Biochemist: A phenylalanine stands out from a helix at this site on a PadR family transcriptional regulator from Halobacteria. Facing it is a 119-residue nanobody, numbered sequentially along its chain.

The target is: MAQADMTPRQTAPELTAFQRDLLFVIASVGPAKGTTVKGTLEDYYEGEINHGRLYPNLDTLVDSGLITKGQRDKRTNEYDLTARGESVLANRRAWESERLEGVSA

The starting nanobody is: QVQLVESGGGLVQAGGTLKLSCAASGSISGILGMAWYRQAPGKQRELVASIFLDRIIYYADSVKGRFTISKDNAENTLYLRMNSLKPEDTAVYYCKASGFDGNSLERYWGQGTQVTVSS

Modelled complex:
């Protein structure tokens, strides 16, 4: 058995909806500052996202290997999607497509 | 696949106006968004403006009120209208597009177009 066949799909079921939305935003606007990610998602939600919700969730995504956390300056972090993060979103899209296929037909 | 070609850059005096275009050849069925980035000499590339899900627009603080991002879906072209240009806006401007080709997430970059603002 090839050990390399352990895919990131095991990570996707554990993401909250908020964390998944963060991944989609970062896929679009990354590399970007946390404030850019926040502002983009706030407009989508039509509501404010406080720092105490945003940054712990970004750190969780970094710790999971789904995004990178770089340093733009000494007080500002920059986030971008990793290859693993791309795979998580791709797997989610495939899963959604399979679930919705019978509804469209 | 998708190719992005920027145009509309050039030399302009401070206070002037330019309109950048980014023509996308081909299409991405699951587009997430498009954006303009810029990179000045000796600096890191930075986000200037973006459109997420064809509706959600973001501007960097440094350009807010002066720049307008828009997209023509029929022509598959992204625009950046830059008013009240300053020497600090001098940079290579890059177009980025993100979306799905089937289930695969793809991110495309253009080659860039130079904008030079003289004082």
């Amino acid at each position: 058995m090839a050990q390399a066949d352990m895919t990131p799909r095991q990570t996707a079921p554990e993401l909250t909806a908020f964390q998944r939305d963060l991944l989609f935003v970062i896929a679009s606007v990354g590399p970007a500052k946390g404030t850019t990610v926040k502002g983009t998602l706030e407009d989508y939600y039509e509501g404010e996202i406080n720092h105490g919700r945003l940054y712990p969730n970004l750190d969780t995504l970094v710790d999971s290997g789904l995004i990178t956390k770089g340093q733009r300056d000494k007080r500002t972090n920059e986030y971008d999607l990793t290859a693993r993060g791309e795979s998580v979103l791709a797997n989610r899209r495939a899963w959604e497509s399979e679930r919705l296929e019978g509804v469209s037909a | 696949q998708v190719q992005l070609v920027e145009s509309g850059g050039g030399l302009v005096q401070a206070g002037g106006t330019l309109k950048l275009s980014c023509a996308a050849s081909g299409s991405i069925s699951g587009i997430l968004g498009m954006a303009w980035y810029r990179q000045a000499p000796g600096k890191q590339r930075e986000l200037v403006a973006s459109i997420f899900l064809d509706r959600i627009i973001y501007y960097a603080d440094s350009v807010k009120g002066r720049f307008t991002i828009s997209k023509d879906n029929a022509e598959n072209t992204l625009y950046l209208r830059m008013n009240s240009l300053k020497p600090e806006d001098t940079a290579v401007y890059y177009c980025k597009a993100s979306g799905f080709d089937g289930n695969s997430l793809e991110r495309y970059w253009g080659q860039g177009t130079q904008v030079t603002v003289s004082s």

Structural biologist: That phenylalanine is the target's F24. All structures and binding effects here are computed, not measured. Every substitution is in the nanobody, and each step builds on the current lead, initially the starting design.

Biochemist: We begin with I57N in CDR2 and N103Y in CDR3. I57 grazes target D43, and N103 rests on target A94. Would the variant bind more weakly or more strongly?

Structural biologist: More weakly, the model predicts. N57 hydrogen-bonds to target T40, Y103 meets target R93, A94 and S97, and binder R55 pairs with target D43. But binder I56 leaves target T40, D43 and Y44, and losing that nonpolar cover may outweigh the gains.

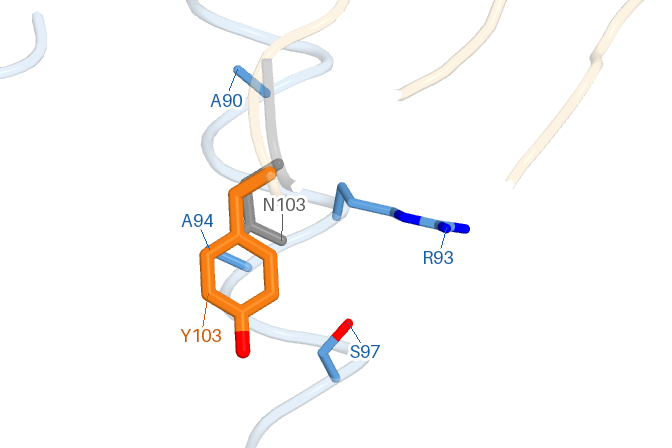
N103Y beside target R93, A94 and S97, with the old side chain gray, the new one orange and target residues blue. Throughout, dashed lines are the polar contacts of just the one model drawn; only those that persist from model to model count as bonds in the text.

Biochemist: Do L32I, I51L and F100Q improve binding? L32 in CDR1 touches target F24, I51 skims target S28, and F100 in CDR3 lies against target F24, L89 and R93.

Structural biologist: No, predicted binding is far worse, with no reliable placement of the nanobody. A polar glutamine plausibly suits that greasy patch poorly, though the other substitutions could contribute.

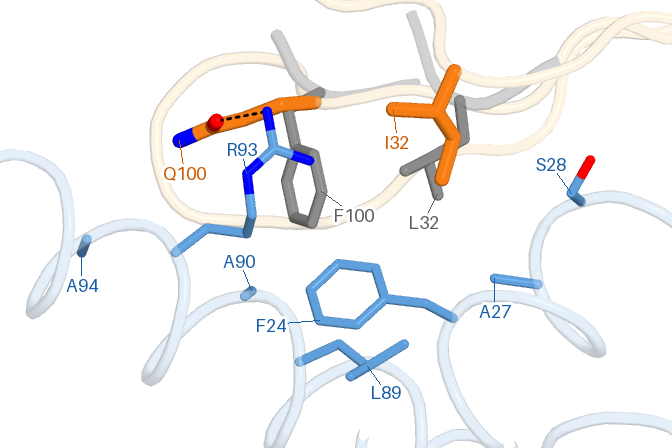
F100Q and L32I near target F24, L89 and R93.

Biochemist: Any benefit from S29Y, I56T and F100I? S29 brushes target R93, I56 covers target T40, D43 and Y44, and F100 sits as before.

Structural biologist: None. The set is a large predicted liability, and the docking becomes uncertain. Shrinking two hydrophobic side chains together may remove too much contact.

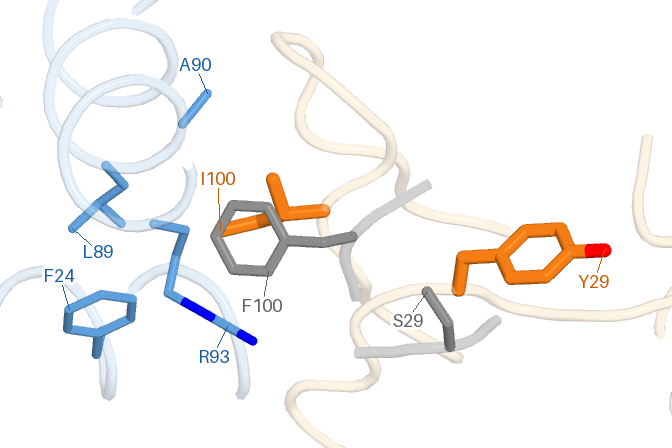
F100I and S29Y near target F24, L89 and R93.

Biochemist: Take Y58Q, N103G and L105Y. Y58 hydrogen-bonds to target T36, N103 rests on target A94, and L105 touches target E86. If built, would this beat the current lead?

Structural biologist: Most likely yes, by the prediction, so it becomes the current lead. Q58 hydrogen-bonds to the backbone of target G39 and meets T40. Y105 reaches target A27, L81 and E86, bonding to the A27 backbone, while G103 hardly makes contact. These gains seem to outweigh binder G102 losing its bond to target R93 and binder R107 its salt bridge to target E86.

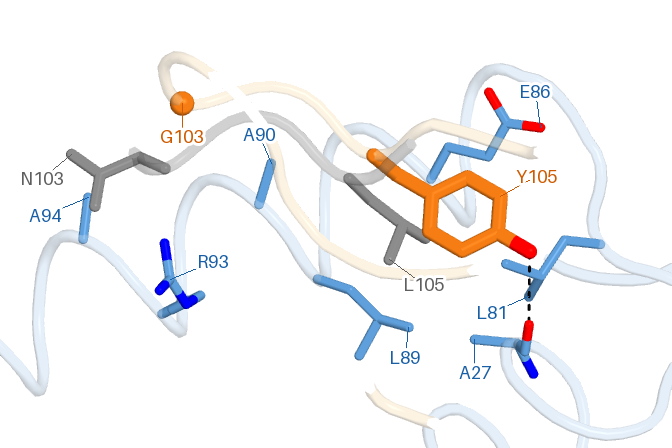
L105Y and N103G with target A27, L81, E86 and A90.

Biochemist: Are G30M, L32E and S50A an upgrade? G30 grazes target R93, L32 now covers target F24, A27 and S28, and S50 skims target V29.

Structural biologist: No, a steep predicted downgrade, without a trustworthy pose. I suspect the cost of burying a glutamate against F24, but it isn't tested alone.

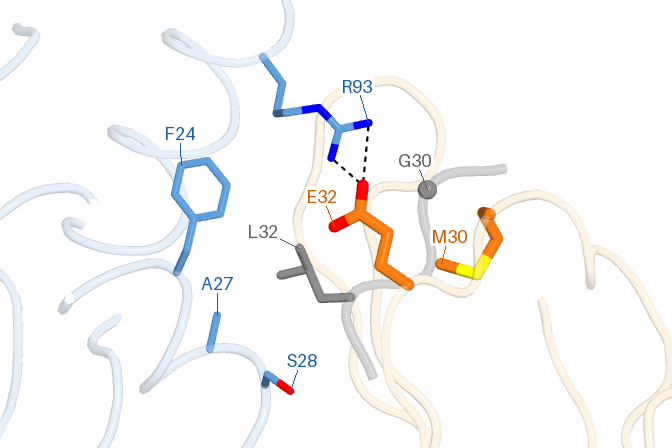
L32E and G30M near target F24, A27, S28 and R93.

Biochemist: Now L32Y, K96Q and Y105R. L32 covers that same patch, K96 hydrogen-bonds to the backbone of target S28 and G30, and Y105 spans target A27, L81 and E86. Weaker or stronger?

Structural biologist: Much weaker, computationally, and the model cannot settle on a complex. Lysine suits the exposed carbonyls at a helix end, so removing its charge may hurt, as may losing the ring at 105.

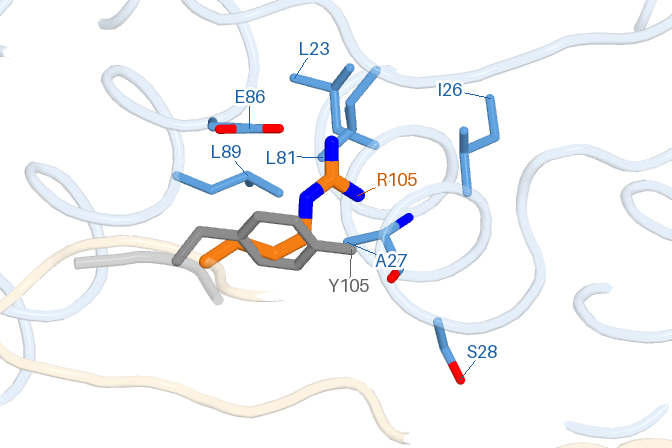
Y105R laid onto the earlier design's pose, near target A27, L81 and E86.

Biochemist: Do G30D, M34E and D54G improve binding? Binder G30 only brushes target R93, and the other two have no lasting contact.

Structural biologist: Yes, in the prediction, and all three carry forward. D30 forms a salt bridge with target R93, and binder F52 gains target Y44. E34 and G54 still touch nothing steadily, so the charge pair is the likeliest explanation.

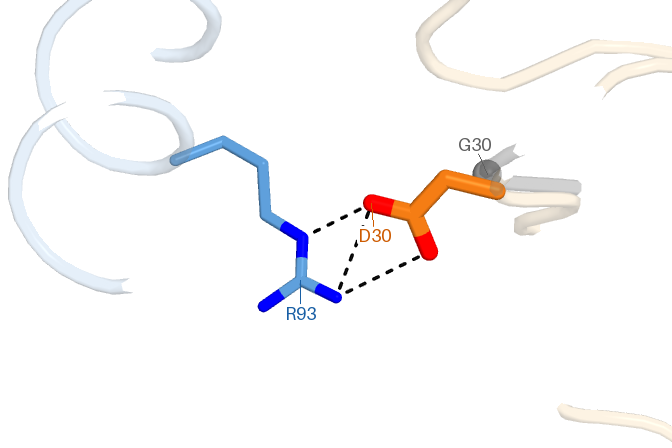
G30D beside target R93.

Biochemist: Any benefit from L32F and Y105M? L32 lies over target F24, A27 and S28, and Y105 over target A27, L81 and E86.

Structural biologist: No predicted benefit and no harm, so the current lead stays. F32 keeps leucine's partners. M105 retains target A27 and E86 but loses L81 and the hydrogen bond. Other contacts shift both ways, including binder R107 regaining target E86, so the changes may cancel.

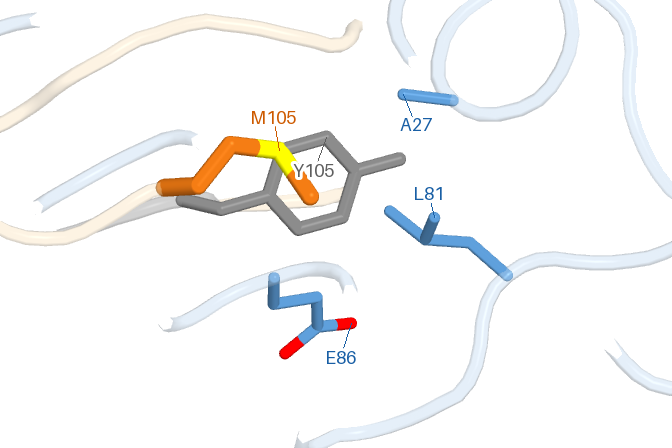
Y105M with target A27, L81 and E86.

Biochemist: Suppose D30T and L53I were built. D30 pairs with target R93, and L53 leans on target Y44. Would they beat the current lead?

Structural biologist: Probably not; the modelled binding falls short. I53 still meets Y44, but T30 offers R93 only a hydrogen bond, and binder L32 slips off target A27. That suggests the negative charge at 30 is useful.

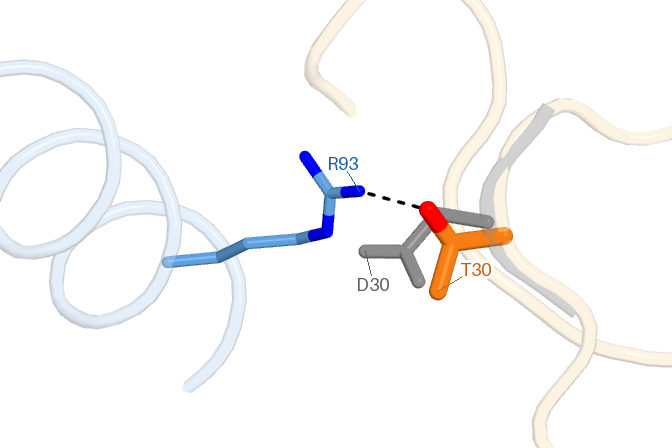
D30T beside target R93.

Biochemist: Are L32T, S50D and S104E an upgrade? L32 covers target F24, A27 and S28, S50 now rests on target V29, and S104 grazes target A90.

Structural biologist: No, a severe computed downgrade, with no dependable binding mode. All three bring added polarity toward largely nonpolar surface, which may be the trouble.

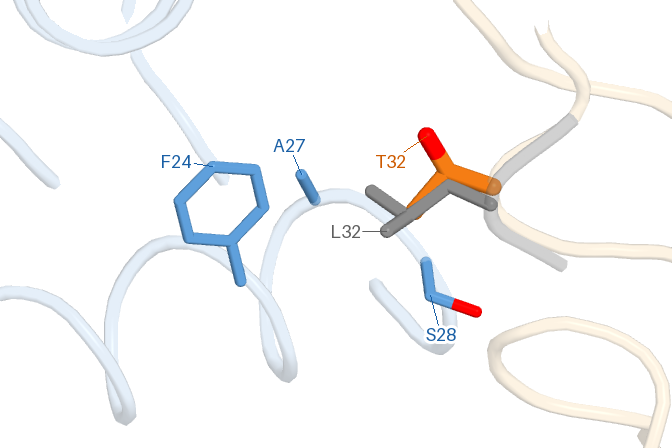
L32T near target F24, A27 and S28.

Biochemist: Next come F100M, S104I and Y105V. F100 contacts target F24, L89, A90 and R93, S104 skims A90, and Y105 bridges target A27, L81 and E86. Weaker or stronger?

Structural biologist: Far weaker, as modelled. M100 keeps the same neighbors and I104 still only skims A90, but V105 holds just E86. The shorter reach probably matters, though the contacts don't fully explain so large a drop.

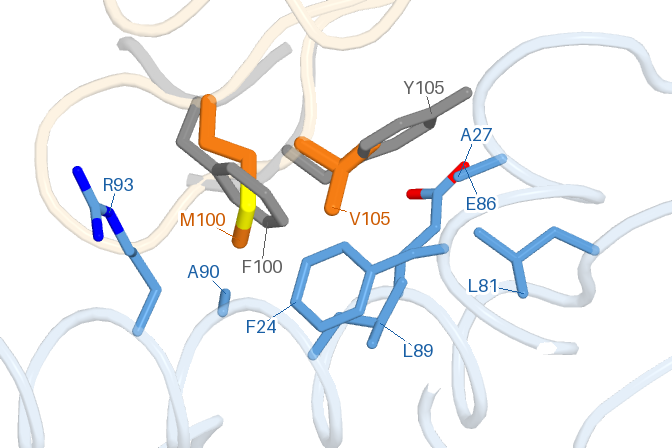
F100M and Y105V with target F24, A27, L81, E86 and L89.

Biochemist: Do F52V, R55N and I56L improve binding? In CDR2, F52 touches target F24, V25, S28, T40 and Y44, R55 brushes Y44, and I56 covers target T40, D43 and Y44.

Structural biologist: No, predicted binding gets worse. V52 keeps only S28 and T40, N55 loses touch, and L56 gives up T40. Valine seems too small to span both helices as the ring does.

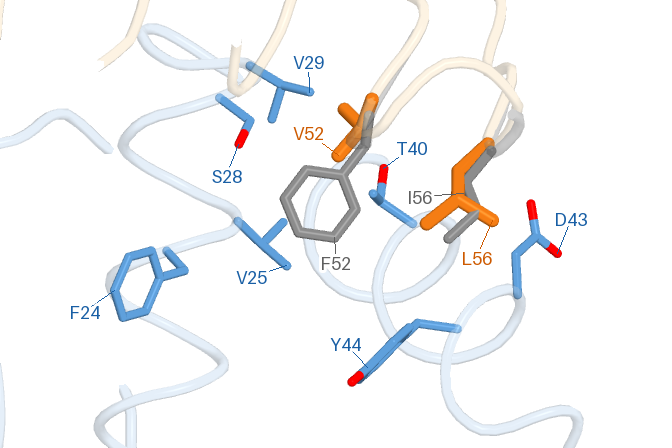
F52V and I56L with target F24, V25, S28, T40, D43 and Y44.

Biochemist: Any benefit from S50N, F52R and F100H? S50 sits on target V29, while the two phenylalanines both touch target F24.

Structural biologist: None; they are a major predicted liability, and no convincing complex emerges. Putting charged or polar groups in place of both rings probably spoils the hydrophobic cluster.

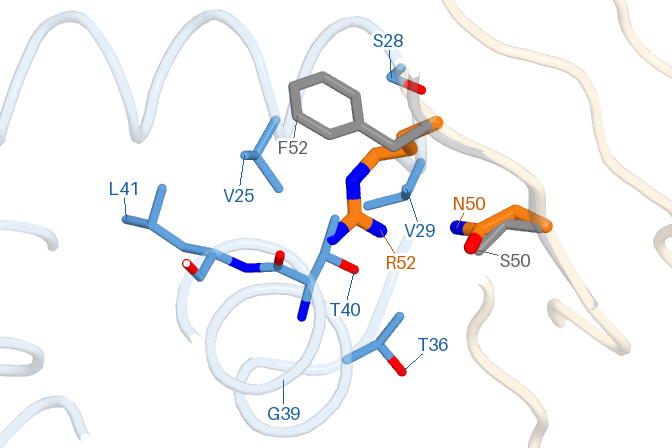
F52R and S50N laid onto the earlier design's pose, near target V25, S28, V29 and T40.

Biochemist: What about I31T in CDR1 and E106V in CDR3? Neither original residue makes steady contact. If built, would this beat the current lead?

Structural biologist: Most likely yes, the model says, and it becomes the current lead. Neither new residue holds the target either, and the only gain is framework E46 settling against target R72. The contacts don't explain this result well.

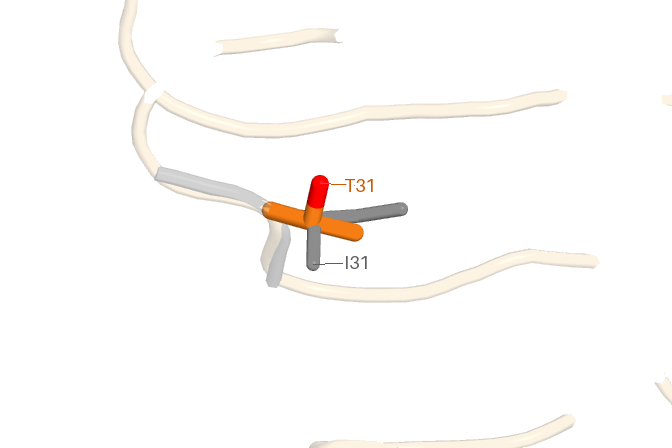
I31T, with no target residue close enough to be drawn.

Biochemist: Are L53R, I57D and Y105D an upgrade? L53 leans on target Y44, I57 grazes target D43, and Y105 spans target A27, L81 and E86.

Structural biologist: No, a large predicted downgrade that leaves the pose unresolved. The aspartates would sit near target D43 and E86, so repulsion may compound the loss of nonpolar contact.

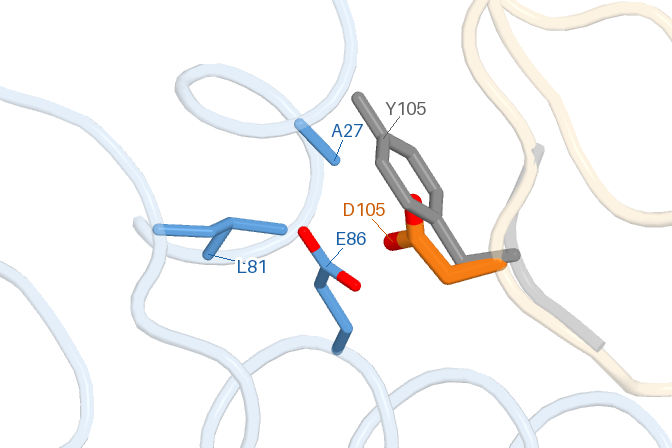
Y105D laid onto the earlier design's pose, near target A27, L81 and E86.

Biochemist: Consider S98A, F100I and G102R. S98 hydrogen-bonds to the backbone of target A27, F100 contacts target F24, L89, A90 and R93, and G102 has no steady partner. Weaker or stronger?

Structural biologist: Weaker, by the computation. A98 cannot make that bond, I100 loses F24 and L89, and R102 finds no partner. Either loss could be responsible.

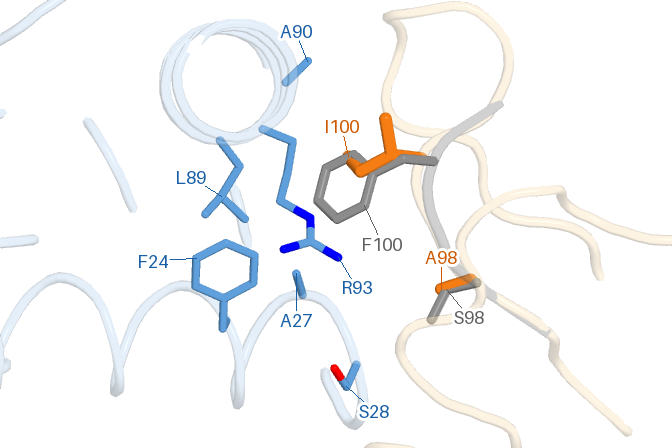
F100I and S98A with target F24, A27, L89, A90 and R93.

Biochemist: Do R55F, S98A and F100L improve binding? R55 brushes target Y44, S98 bonds to target A27, and F100 again lies by target F24 and L89.

Structural biologist: No, they worsen predicted binding. F55 merely brushes Y44, A98 lacks the bond, and L100 misses F24 and L89. Binder Q58 gains a hydrogen bond to target D43, but binder E46 loses its salt bridge to target R72. Leucine, like isoleucine, seems short of the ring's reach, though both come paired with S98A.

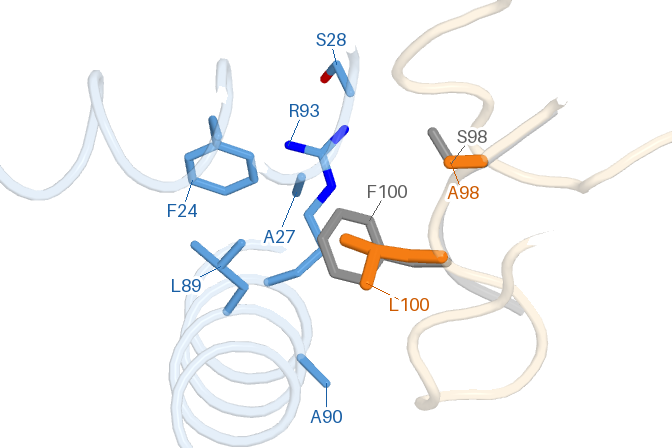
F100L and S98A with target F24, A27, L89, A90 and R93.

Biochemist: Which design comes out best overall?

Structural biologist: The one carrying G30D, I31T, M34E, D54G, Y58Q, N103G, L105Y and E106V. Its predicted binding is far better than the start's, and its modelled interface is confident.

Its sequence is: QVQLVESGGGLVQAGGTLKLSCAASGSISDTLGEAWYRQAPGKQRELVASIFLGRIIQYADSVKGRFTISKDNAENTLYLRMNSLKPEDTAVYYCKASGFDGGSYVRYWGQGTQVTVSS

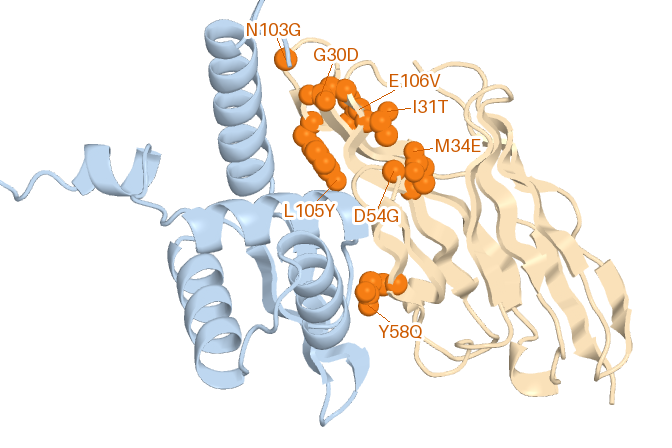
The whole final complex, with the target pale blue, the binder pale orange and side chains that differ from the start as orange spheres.

Biochemist: So what does this target want from a binder?

Structural biologist: The predictions favor a hydrophobic cluster around target F24: phenylalanines at binder 52 and 100, with leucine or perhaps phenylalanine at 32. They favor L53 and I56 against target Y44, and a long, uncharged residue at 105, such as tyrosine, reaching target A27.

Around that core, the favored design bonds to target backbone through binder Y37, Q58, K96 and S98. It also matches charges, with binder D30, E46 and R107 against target R93, R72 and D80 respectively.

The predictions argue against polar or charged residues at 32, smaller or more polar replacements for F52 and F100, and short or charged residues at 105. Because the substitutions come in groups, each preference remains an inference.